Q: The target is a protein-tyrosine-phosphatase from Leucobacter.

Target sequence: MSTVDPIRPFRISFVCSGNICRSPMGEVVLRSLAEQAGLGERFVVTSRGTHGYHVGDPADPRTLVALAECGYDGSAHRAAQVSPADIEQHDLLIALDRGHERRLRSLGADPRRLSLLTAFDPERPADPDVFDPYYSDQHSFDEVLAQVERSSAVLLDRLVARMEE

Starting nanobody, numbered sequentially: QVQLVESGGGLVQPGGSLRLSCAASGITFYLHPMGWYRQAPGKQRELVARSFLESLTKYADSVKGRFTISRDNDKSTVYLQMNSLKPEDTAVYYCNILALRRGGGGREDSWGQGTQVTVSS

Folding the sequences together gives this model.
């Protein structure tokens, strides 16, 4: 038991399939919002894929374009596959769709520390899955980013409110 | 293009109240810090209050307990409720939004035209 540990940062990871399109958006957006709030040292934000096809790759060019158009910089991202250690290390896992959620649960994720991103979408979409833009066009990437942005803003606000408890 | 329109200023007696409003357009309102600054004659513009998200607020020491900032995301509007006004609060009040610049390159401020608040007996 450490008597000198500082308050540990809250560890949160966004999870999608390949970790090149959707979940890097969540990582970059939430990190940027936390930094704007003066809370950059209070959060460790990561993203992962359920599959390993793209490990080591940068984010999809269309993800990078969408991010840059909104003022974010996603260029440092490199895809990584989720591991049991990641599940244990993170305080909260954010799945981009129900397939990702089911995969995380099958890997042992505690449902109390797992949520869909759209649970925080103030528009309350009928479809709880964030659309996979991989086989679509830039407009779809831009729409996904907008959904990620509004959902991440609500998510951060809720996390900040809990920190004040 | 970002547009900020302030309203609600005016003349009030000491101890009175005013509520300022700032409507924003041309930007995704909820993603950015917004605030109120003021500038009295012969003085530098100073921060009065800032809001980011629903839970993050900051106030100048001189207005704590008297002023309250709030947001209405549905109306893209930030408010400043000013109570227990003093002659020292007399100034032009400016709305501000601090937004990420498109294409990268950091953040930039946008300002409204200002609204006069005058507190005198």
């Amino acid at each position: 038991m450490s008597t000198v540990d500082p308050i540990r940062p809250f560890r949160i990871s966004f999870v999608c399939s390949g970790n090149i399109c959707r979940s890097p958006m969540g990582e970059v957006v939430l990190r940027s919002l936390a930094e704007q709030a003066g809370l950059g040292e209070r959060f460790v934000v990561t993203s992962r894929g359920t599959h390993g096809y793209h490990v080591g790759d940068p984010a999809d060019p269309r993800t990078l374009v969408a991010l840059a158009e909104c003022g974010y910089d996603g260029s440092a991202h490199r895809a990584a596959q989720v591991s049991p250690a990641d599940i244990e290390q993170h305080d909260l896992l954010i799945a981009l769709d129900r397939g990702h959620e089911r995969r995380l649960r099958s890997l042992g994720a505690d449902p109390r520390r797992l949520s869909l991103l759209t649970a925080f979408d103030p528009e309350r979409p009928a479809d709880p899955d964030v659309f996979d833009p991989y086989y679509s066009d830039q407009h779809s990437f831009d729409e996904v980013l907008a959904q990620v942005e509004r959902s991440s803003a609500v998510l951060l606000d809720r996390l900040v409110a809990r920190m004040e408890e | 293009q970002v547009q900020l329109v302030e309203s609600g200023g005016g003349l009030v007696q000491p101890g009175g109240s005013l509520r300022l409003s700032c409507a924003a357009s041309g930007i995704t309102f909820y993603l950015h810090p917004m605030g109120w600054y003021r500038q009295a004659p012969g003085k530098q513009r100073e921060l009065v209050a800032r809001s980011f998200l629903e839970s993050l607020t900051k106030y100048a020491d001189s207005v704590k307990g008297r002023f309250t900032i709030s947001r209405d995301n549905d109306k893209s509007t930030v408010y400043l409720q000013m109570n227990s006004l003093k002659p020292e609060d007399t100034a032009v009040y400016y709305c501000n939004i601090l937004a990420l610049r498109r294409g990268g390159g950091g953040r930039e401020d946008s300002w409204g035209q200002g609204t006069q608040v005058t507190v005198s007996s």

A: All structures and binding outcomes here are computed, and none comes from an experiment.

Q: What happens when the binder takes F52W, E54A and G103D together?

A: In CDR2, Phe52 rests against the target's Leu33, Gln36 and Ala37, and Glu54 hydrogen-bonds through its backbone to target Asp157. In CDR3, Gly103 has a backbone hydrogen bond with target Ala68. The modelled interface deteriorates sharply, leaving no reliable placement for the binder. The larger tryptophan may not fit, but the three effects cannot be separated.

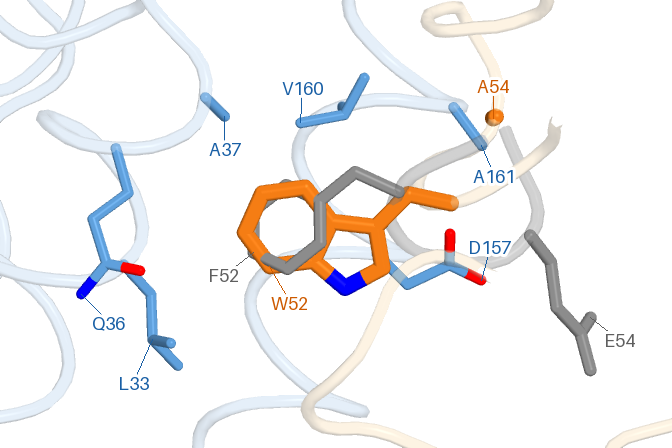
F52W and E54A near target Leu33, Gln36, Ala37 and Asp157, with old side chains gray, new ones orange and target residues blue. Only one of the repeated predictions is pictured each time, with dashes for its possible hydrogen bonds; a bond that most other predictions lack is treated as absent in the text.

Q: What about G103Y alone?

A: Gly103 offers Ala68 only its backbone. Tyrosine is predicted to boost binding, and this becomes the working design. The backbone bond survives, while Tyr103 also lies against target Ala68 and Glu69 and hydrogen-bonds to the latter. The added surface and polar contact probably explain the gain.

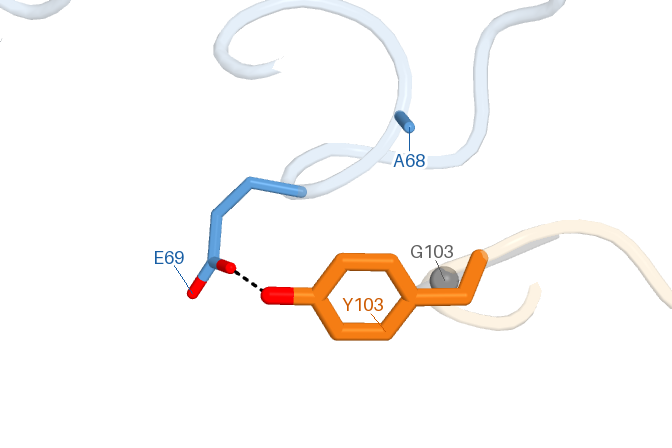
G103Y beside target Ala68 and Glu69.

Q: How does G105P fare in the same loop?

A: Gly105 has no lasting contact with the target. The substitution is predicted to be very harmful. Pro105 finds no partner either, and Tyr103 loses its hold on Ala68 and its hydrogen bond to Glu69. Proline restricts the backbone and may pull its neighbours out of position.

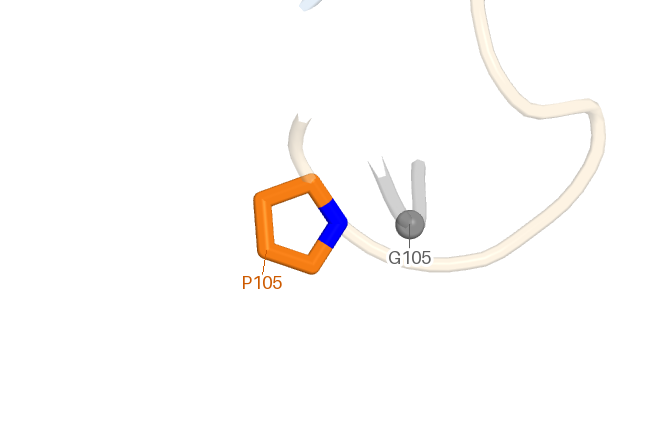
G105P, with no target residue close enough to draw.

Q: What does L53Q do in CDR2?

A: Leu53 sits against Ala153, Leu156 and Asp157 on a target helix. Glutamine is predicted to diminish binding greatly, and the docking becomes uncertain. A polar amide is probably a poor match for this largely nonpolar patch.

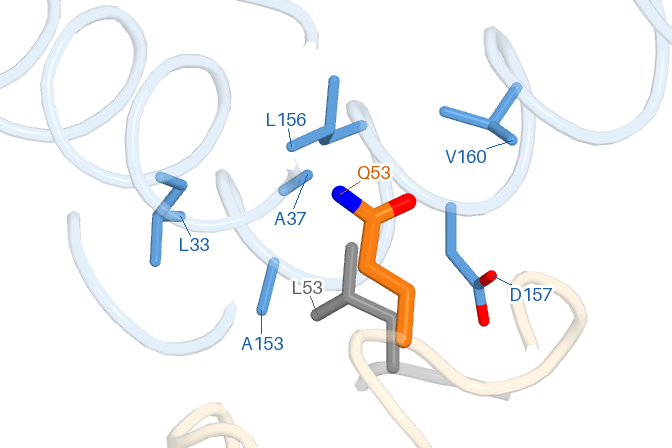
L53Q overlaid on the earlier pose, near target Ala153, Leu156 and Asp157.

Q: And F52Y, next door?

A: Phe52 covers target Leu33, Gln36 and Ala37. Tyrosine is predicted to be highly damaging, with no dependable binding pose. It adds only a hydroxyl, which suggests that the site lacks either room or a partner for that group.

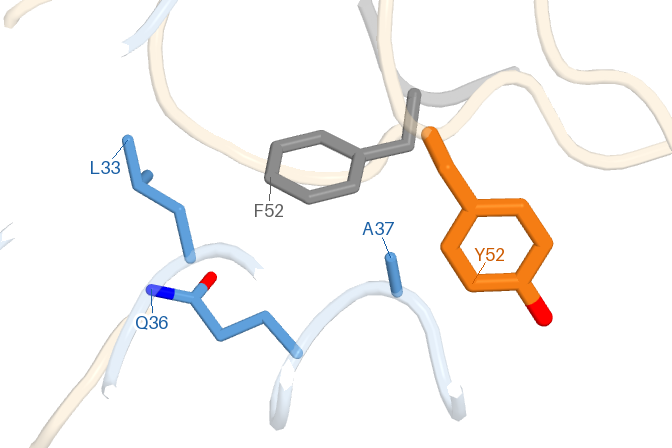
F52Y overlaid on the earlier pose, near target Leu33, Gln36 and Ala37.

Q: What follows from R50K?

A: Arg50, in CDR2, only grazes target Gln36. The modelled interface deteriorates markedly, and Lys50 makes no consistent target contact. Lysine keeps the charge, so arginine's reach or shape may matter, though so faint a contact hardly explains the loss.

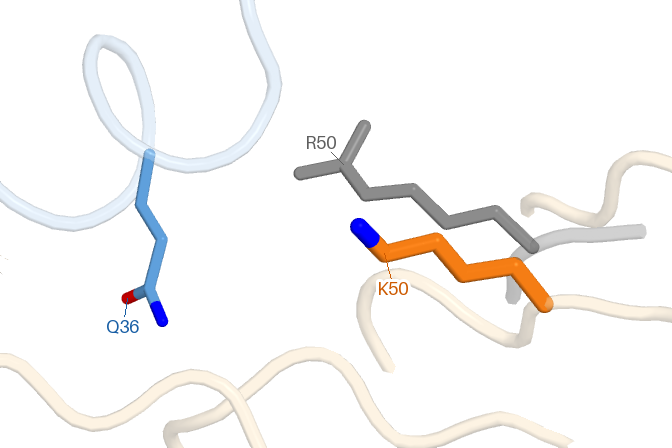
R50K near target Gln36.

Q: What if F52H, R102K and Y103P are combined?

A: Phe52 lies on its patch around Leu33, Arg102 in CDR3 forms a salt bridge with target Glu69, and Tyr103 engages Ala68 and Glu69. The combination is predicted to be strongly deleterious and yields no trustworthy pose. Histidine is more polar than phenylalanine, and proline lacks both the aromatic ring and a backbone NH, but no single cause is isolated.

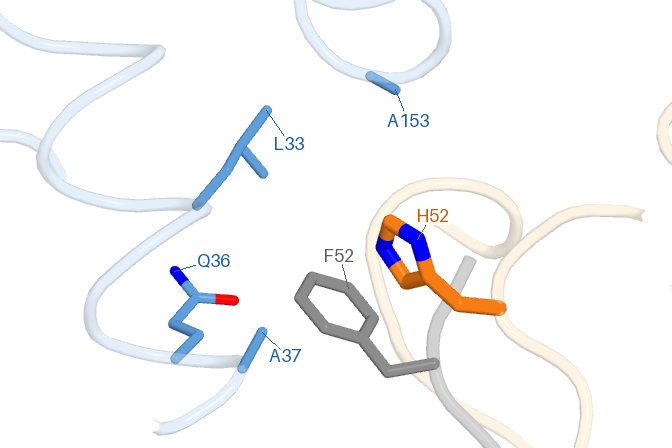
F52H near target Leu33, Gln36, Ala37 and Ala153.

Q: In CDR1, what is the effect of Y30F?

A: Tyr30 leans on target Arg150 and Ala153 and hydrogen-bonds to the backbone of Arg150. Phenylalanine is predicted to diminish binding substantially. The ring still touches both residues, but the hydrogen bond is gone, so the hydroxyl appears to be an important anchor.

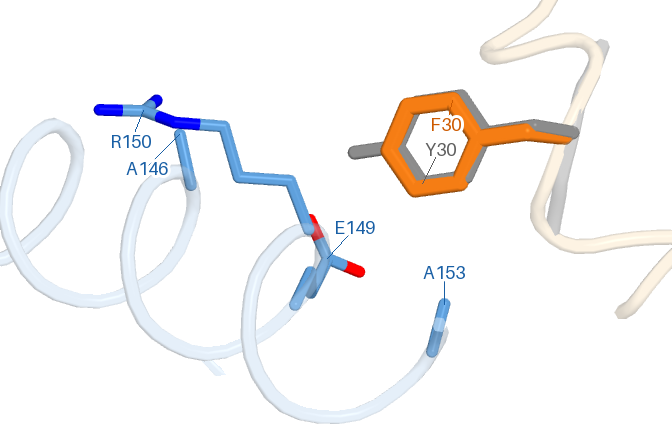
Y30F near target Glu149, Arg150 and Ala153.

Q: And P33A, also in CDR1?

A: The binder's Pro33 touches target Gln36. Alanine is predicted to be beneficial and joins Tyr103 in the working design. Ala33 keeps the contact and adds a backbone hydrogen bond to Gln36. Unlike proline, alanine has a backbone NH to donate, a likely source of the gain.

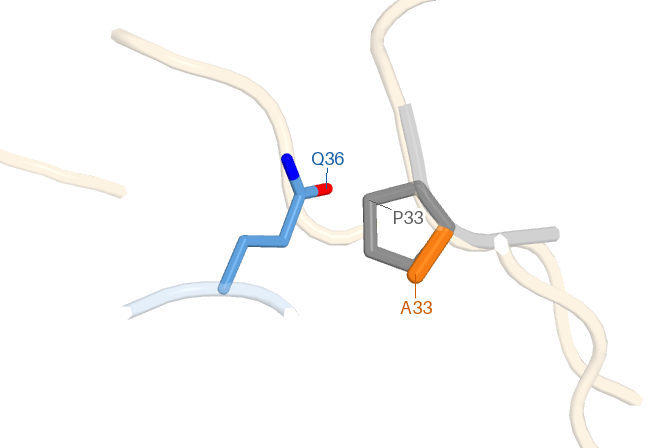
P33A beside target Gln36.

Q: With Ala33 in place, what does G105P do?

A: Gly105 still has no stable partner on the target. Proline is again predicted to be very damaging, and this time the binder cannot be placed with confidence. In this setting the loop may need glycine's flexibility.

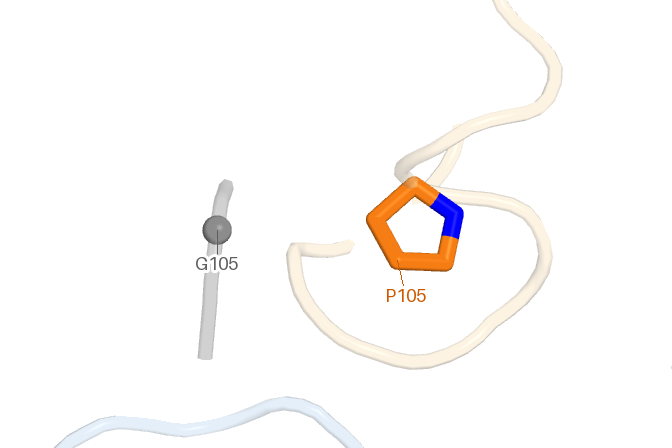
G105P overlaid on the earlier pose, with no target residue close enough to draw.

Q: How about Y30F, Y103G and D109E together?

A: Tyr30 bonds to the Arg150 backbone, Tyr103 contacts Ala68 and Glu69, and Asp109 in CDR3 has no regular target contact. The modelled interface deteriorates severely, and no convincing pose emerges. Two substitutions remove features that seemed useful earlier, so little can be inferred about D109E.

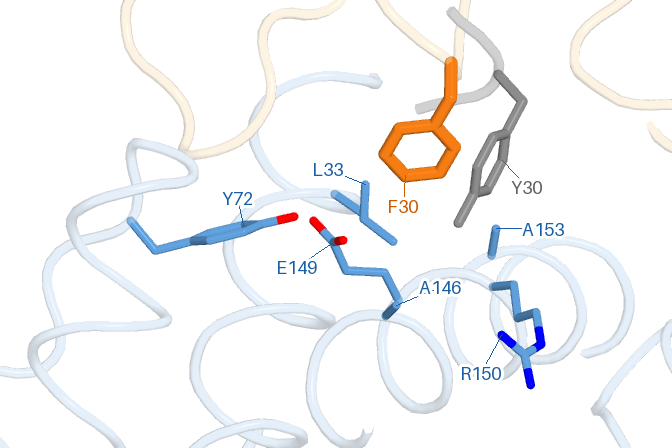
Y30F near target Ala146, Glu149, Arg150 and Ala153.

Q: And Y30F and Y103G with R102S?

A: The two tyrosines make those same contacts, and Arg102 rests against target Glu69. This variant is predicted to be very harmful too, with its placement unresolved. Losing the Tyr30 hydroxyl and the Tyr103 ring could suffice, leaving serine's share unknown.

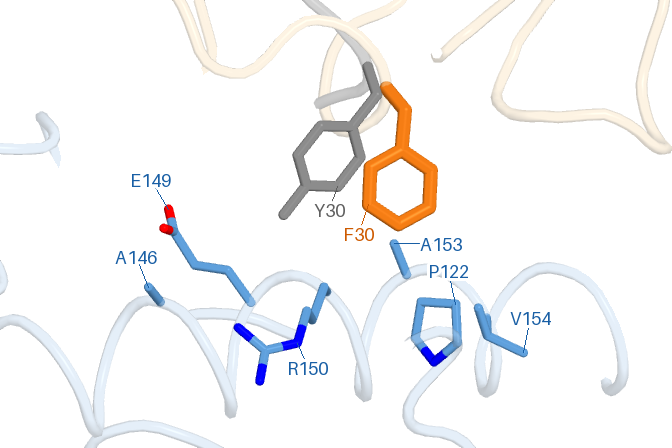
Y30F with target Glu149, Arg150, Ala153 and Val154.

Q: What does S55N change in CDR2?

A: Ser55 hydrogen-bonds to target Asp157 through both backbone and side chain. Asparagine is predicted to be strongly deleterious. It keeps both kinds of bond, yet Arg102 and Tyr103 no longer lie against Glu69. The larger side chain might shift the whole binder, though the local contacts do not explain the result.

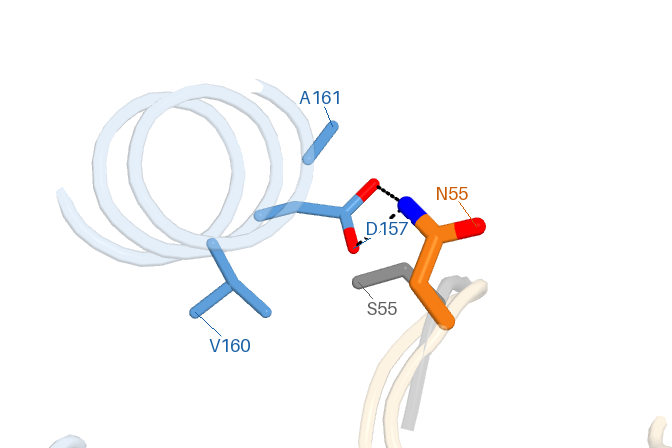
S55N near target Asp157, Val160 and Ala161.

Q: What about R107Y in CDR3?

A: Arg107 hydrogen-bonds to target Ser32 and Gln36 and lies against Gln36. Tyrosine is predicted to diminish binding, though less than the other losses so far. Tyr107 makes the same kinds of contact, so these leave the difference unexplained.

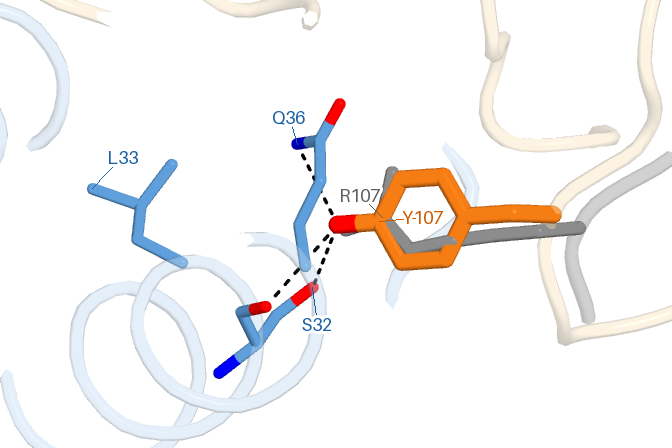
R107Y near target Ser32, Leu33 and Gln36.

Q: How do L98N, G105P and D109E behave together?

A: All lie in CDR3, where Leu98 just brushes target Gln36, and Gly105 and Asp109 have no persistent target contacts. The modelled interface improves greatly, and all three enter the working design.

Pro105 now nestles against target Ala68, Tyr72 and Asp73. New backbone-to-backbone hydrogen bonds link binder Arg101 and Gly106 to target Gly71, and binder Gly104 to Ala68. Meanwhile Tyr103 releases Ala68 and Arg102 leaves Glu69. Asn98 still only skims Gln36, and Glu109 has no steady partner. Since G105P alone is predicted to be harmful in the same background, one or both companions probably let the loop adopt a shape that suits proline.

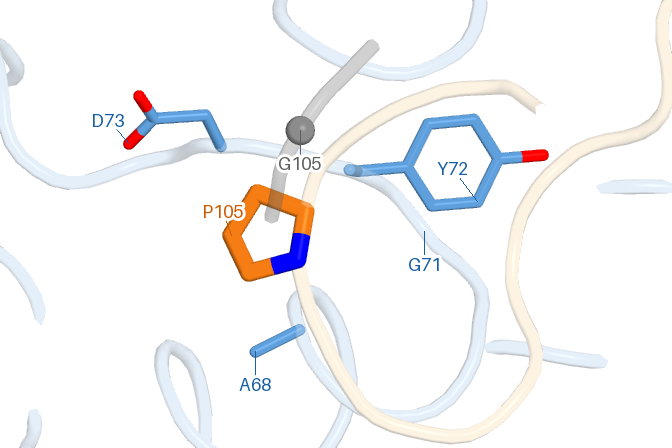
G105P, with the old binder overlaid on the new pose, near target Ala68, Gly71, Tyr72 and Asp73.

Q: What happens with L56A?

A: Leu56, in CDR2, touches target Ala37 and Val160. Shortening it is predicted to be highly damaging. Ala56 keeps no steady contact, probably because a methyl group cannot reach these two nonpolar residues.

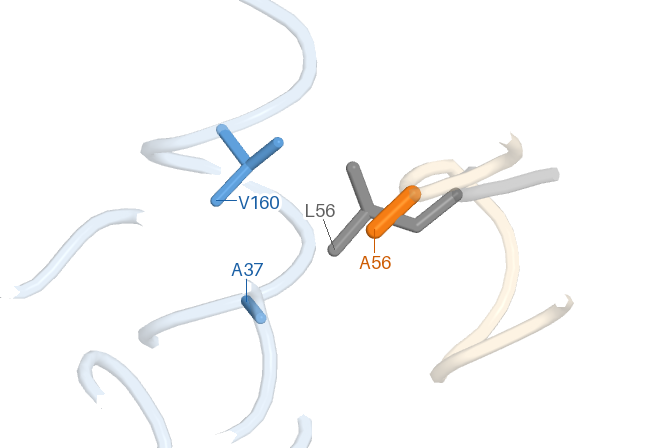
L56A near target Ala37 and Val160.

Q: And L31S?

A: Leu31, in CDR1, rests on target Glu149 and hydrogen-bonds through its backbone to Gln36. Serine is predicted to diminish binding steeply, and the pose becomes unreliable. It could in principle keep the backbone bond, so the loss of leucine's nonpolar bulk is the likelier cause.

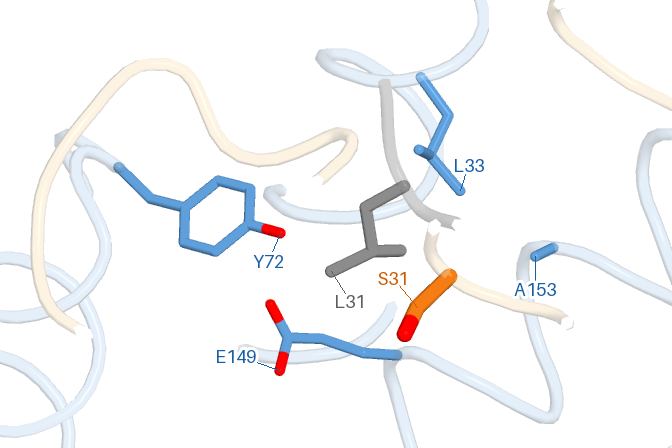
L31S near target Leu33, Tyr72, Glu149 and Ala153.

Q: Which design comes out best overall?

A: It is the one carrying P33A, L98N, G103Y, G105P and D109E. Its modelled interface is much improved over the start and is predicted with confidence.

Final sequence: QVQLVESGGGLVQPGGSLRLSCAASGITFYLHAMGWYRQAPGKQRELVARSFLESLTKYADSVKGRFTISRDNDKSTVYLQMNSLKPEDTAVYYCNINALRRYGPGREESWGQGTQVTVSS

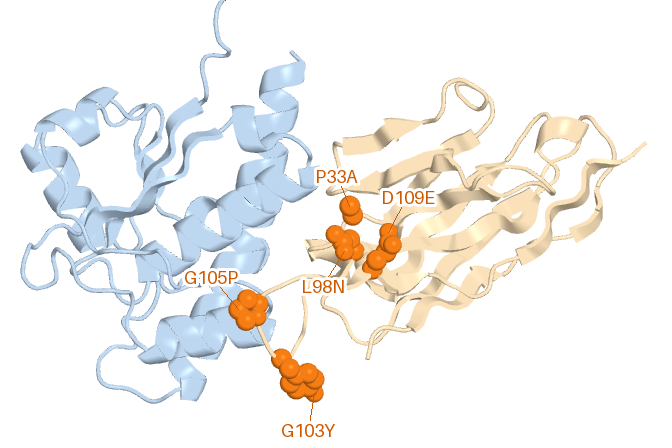
The final complex, with the target pale blue, the binder pale orange and side chains that differ from the start as orange spheres.

Q: What does this target want from a binder?

A: The predictions favor nonpolar side chains against its helices: Phe52 on Leu33, Gln36 and Ala37, Leu53 on Ala153 and Leu156, Leu56 on Ala37 and Val160, and Leu31 on Glu149. Around these, they favor well-placed hydrogen bonds, from the Tyr30 hydroxyl to the Arg150 backbone, from the small Ser55 to Asp157, and from the Ala33 backbone to Gln36. Arginine is preferred to lysine at binder position 50 and to tyrosine at 107, and in the final model these arginines bond to the Gln36 backbone and to Ser32, respectively.

Along the target's stretch from Ala68 to Asp73, the predictions favor a CDR3 that pairs backbone with backbone and presses Leu100 and Pro105 against Tyr72. That proline is favored only in the variant that also has Asn98 and Glu109, and the early benefit of Tyr103 may not persist in the rearranged loop.

The predictions argue against added polarity at binder positions 31, 52 and 53, a shorter side chain at 56, asparagine at 55, proline at 33 and removal of the Tyr30 hydroxyl. Even chemically conservative substitutions can be costly in this modelled interface.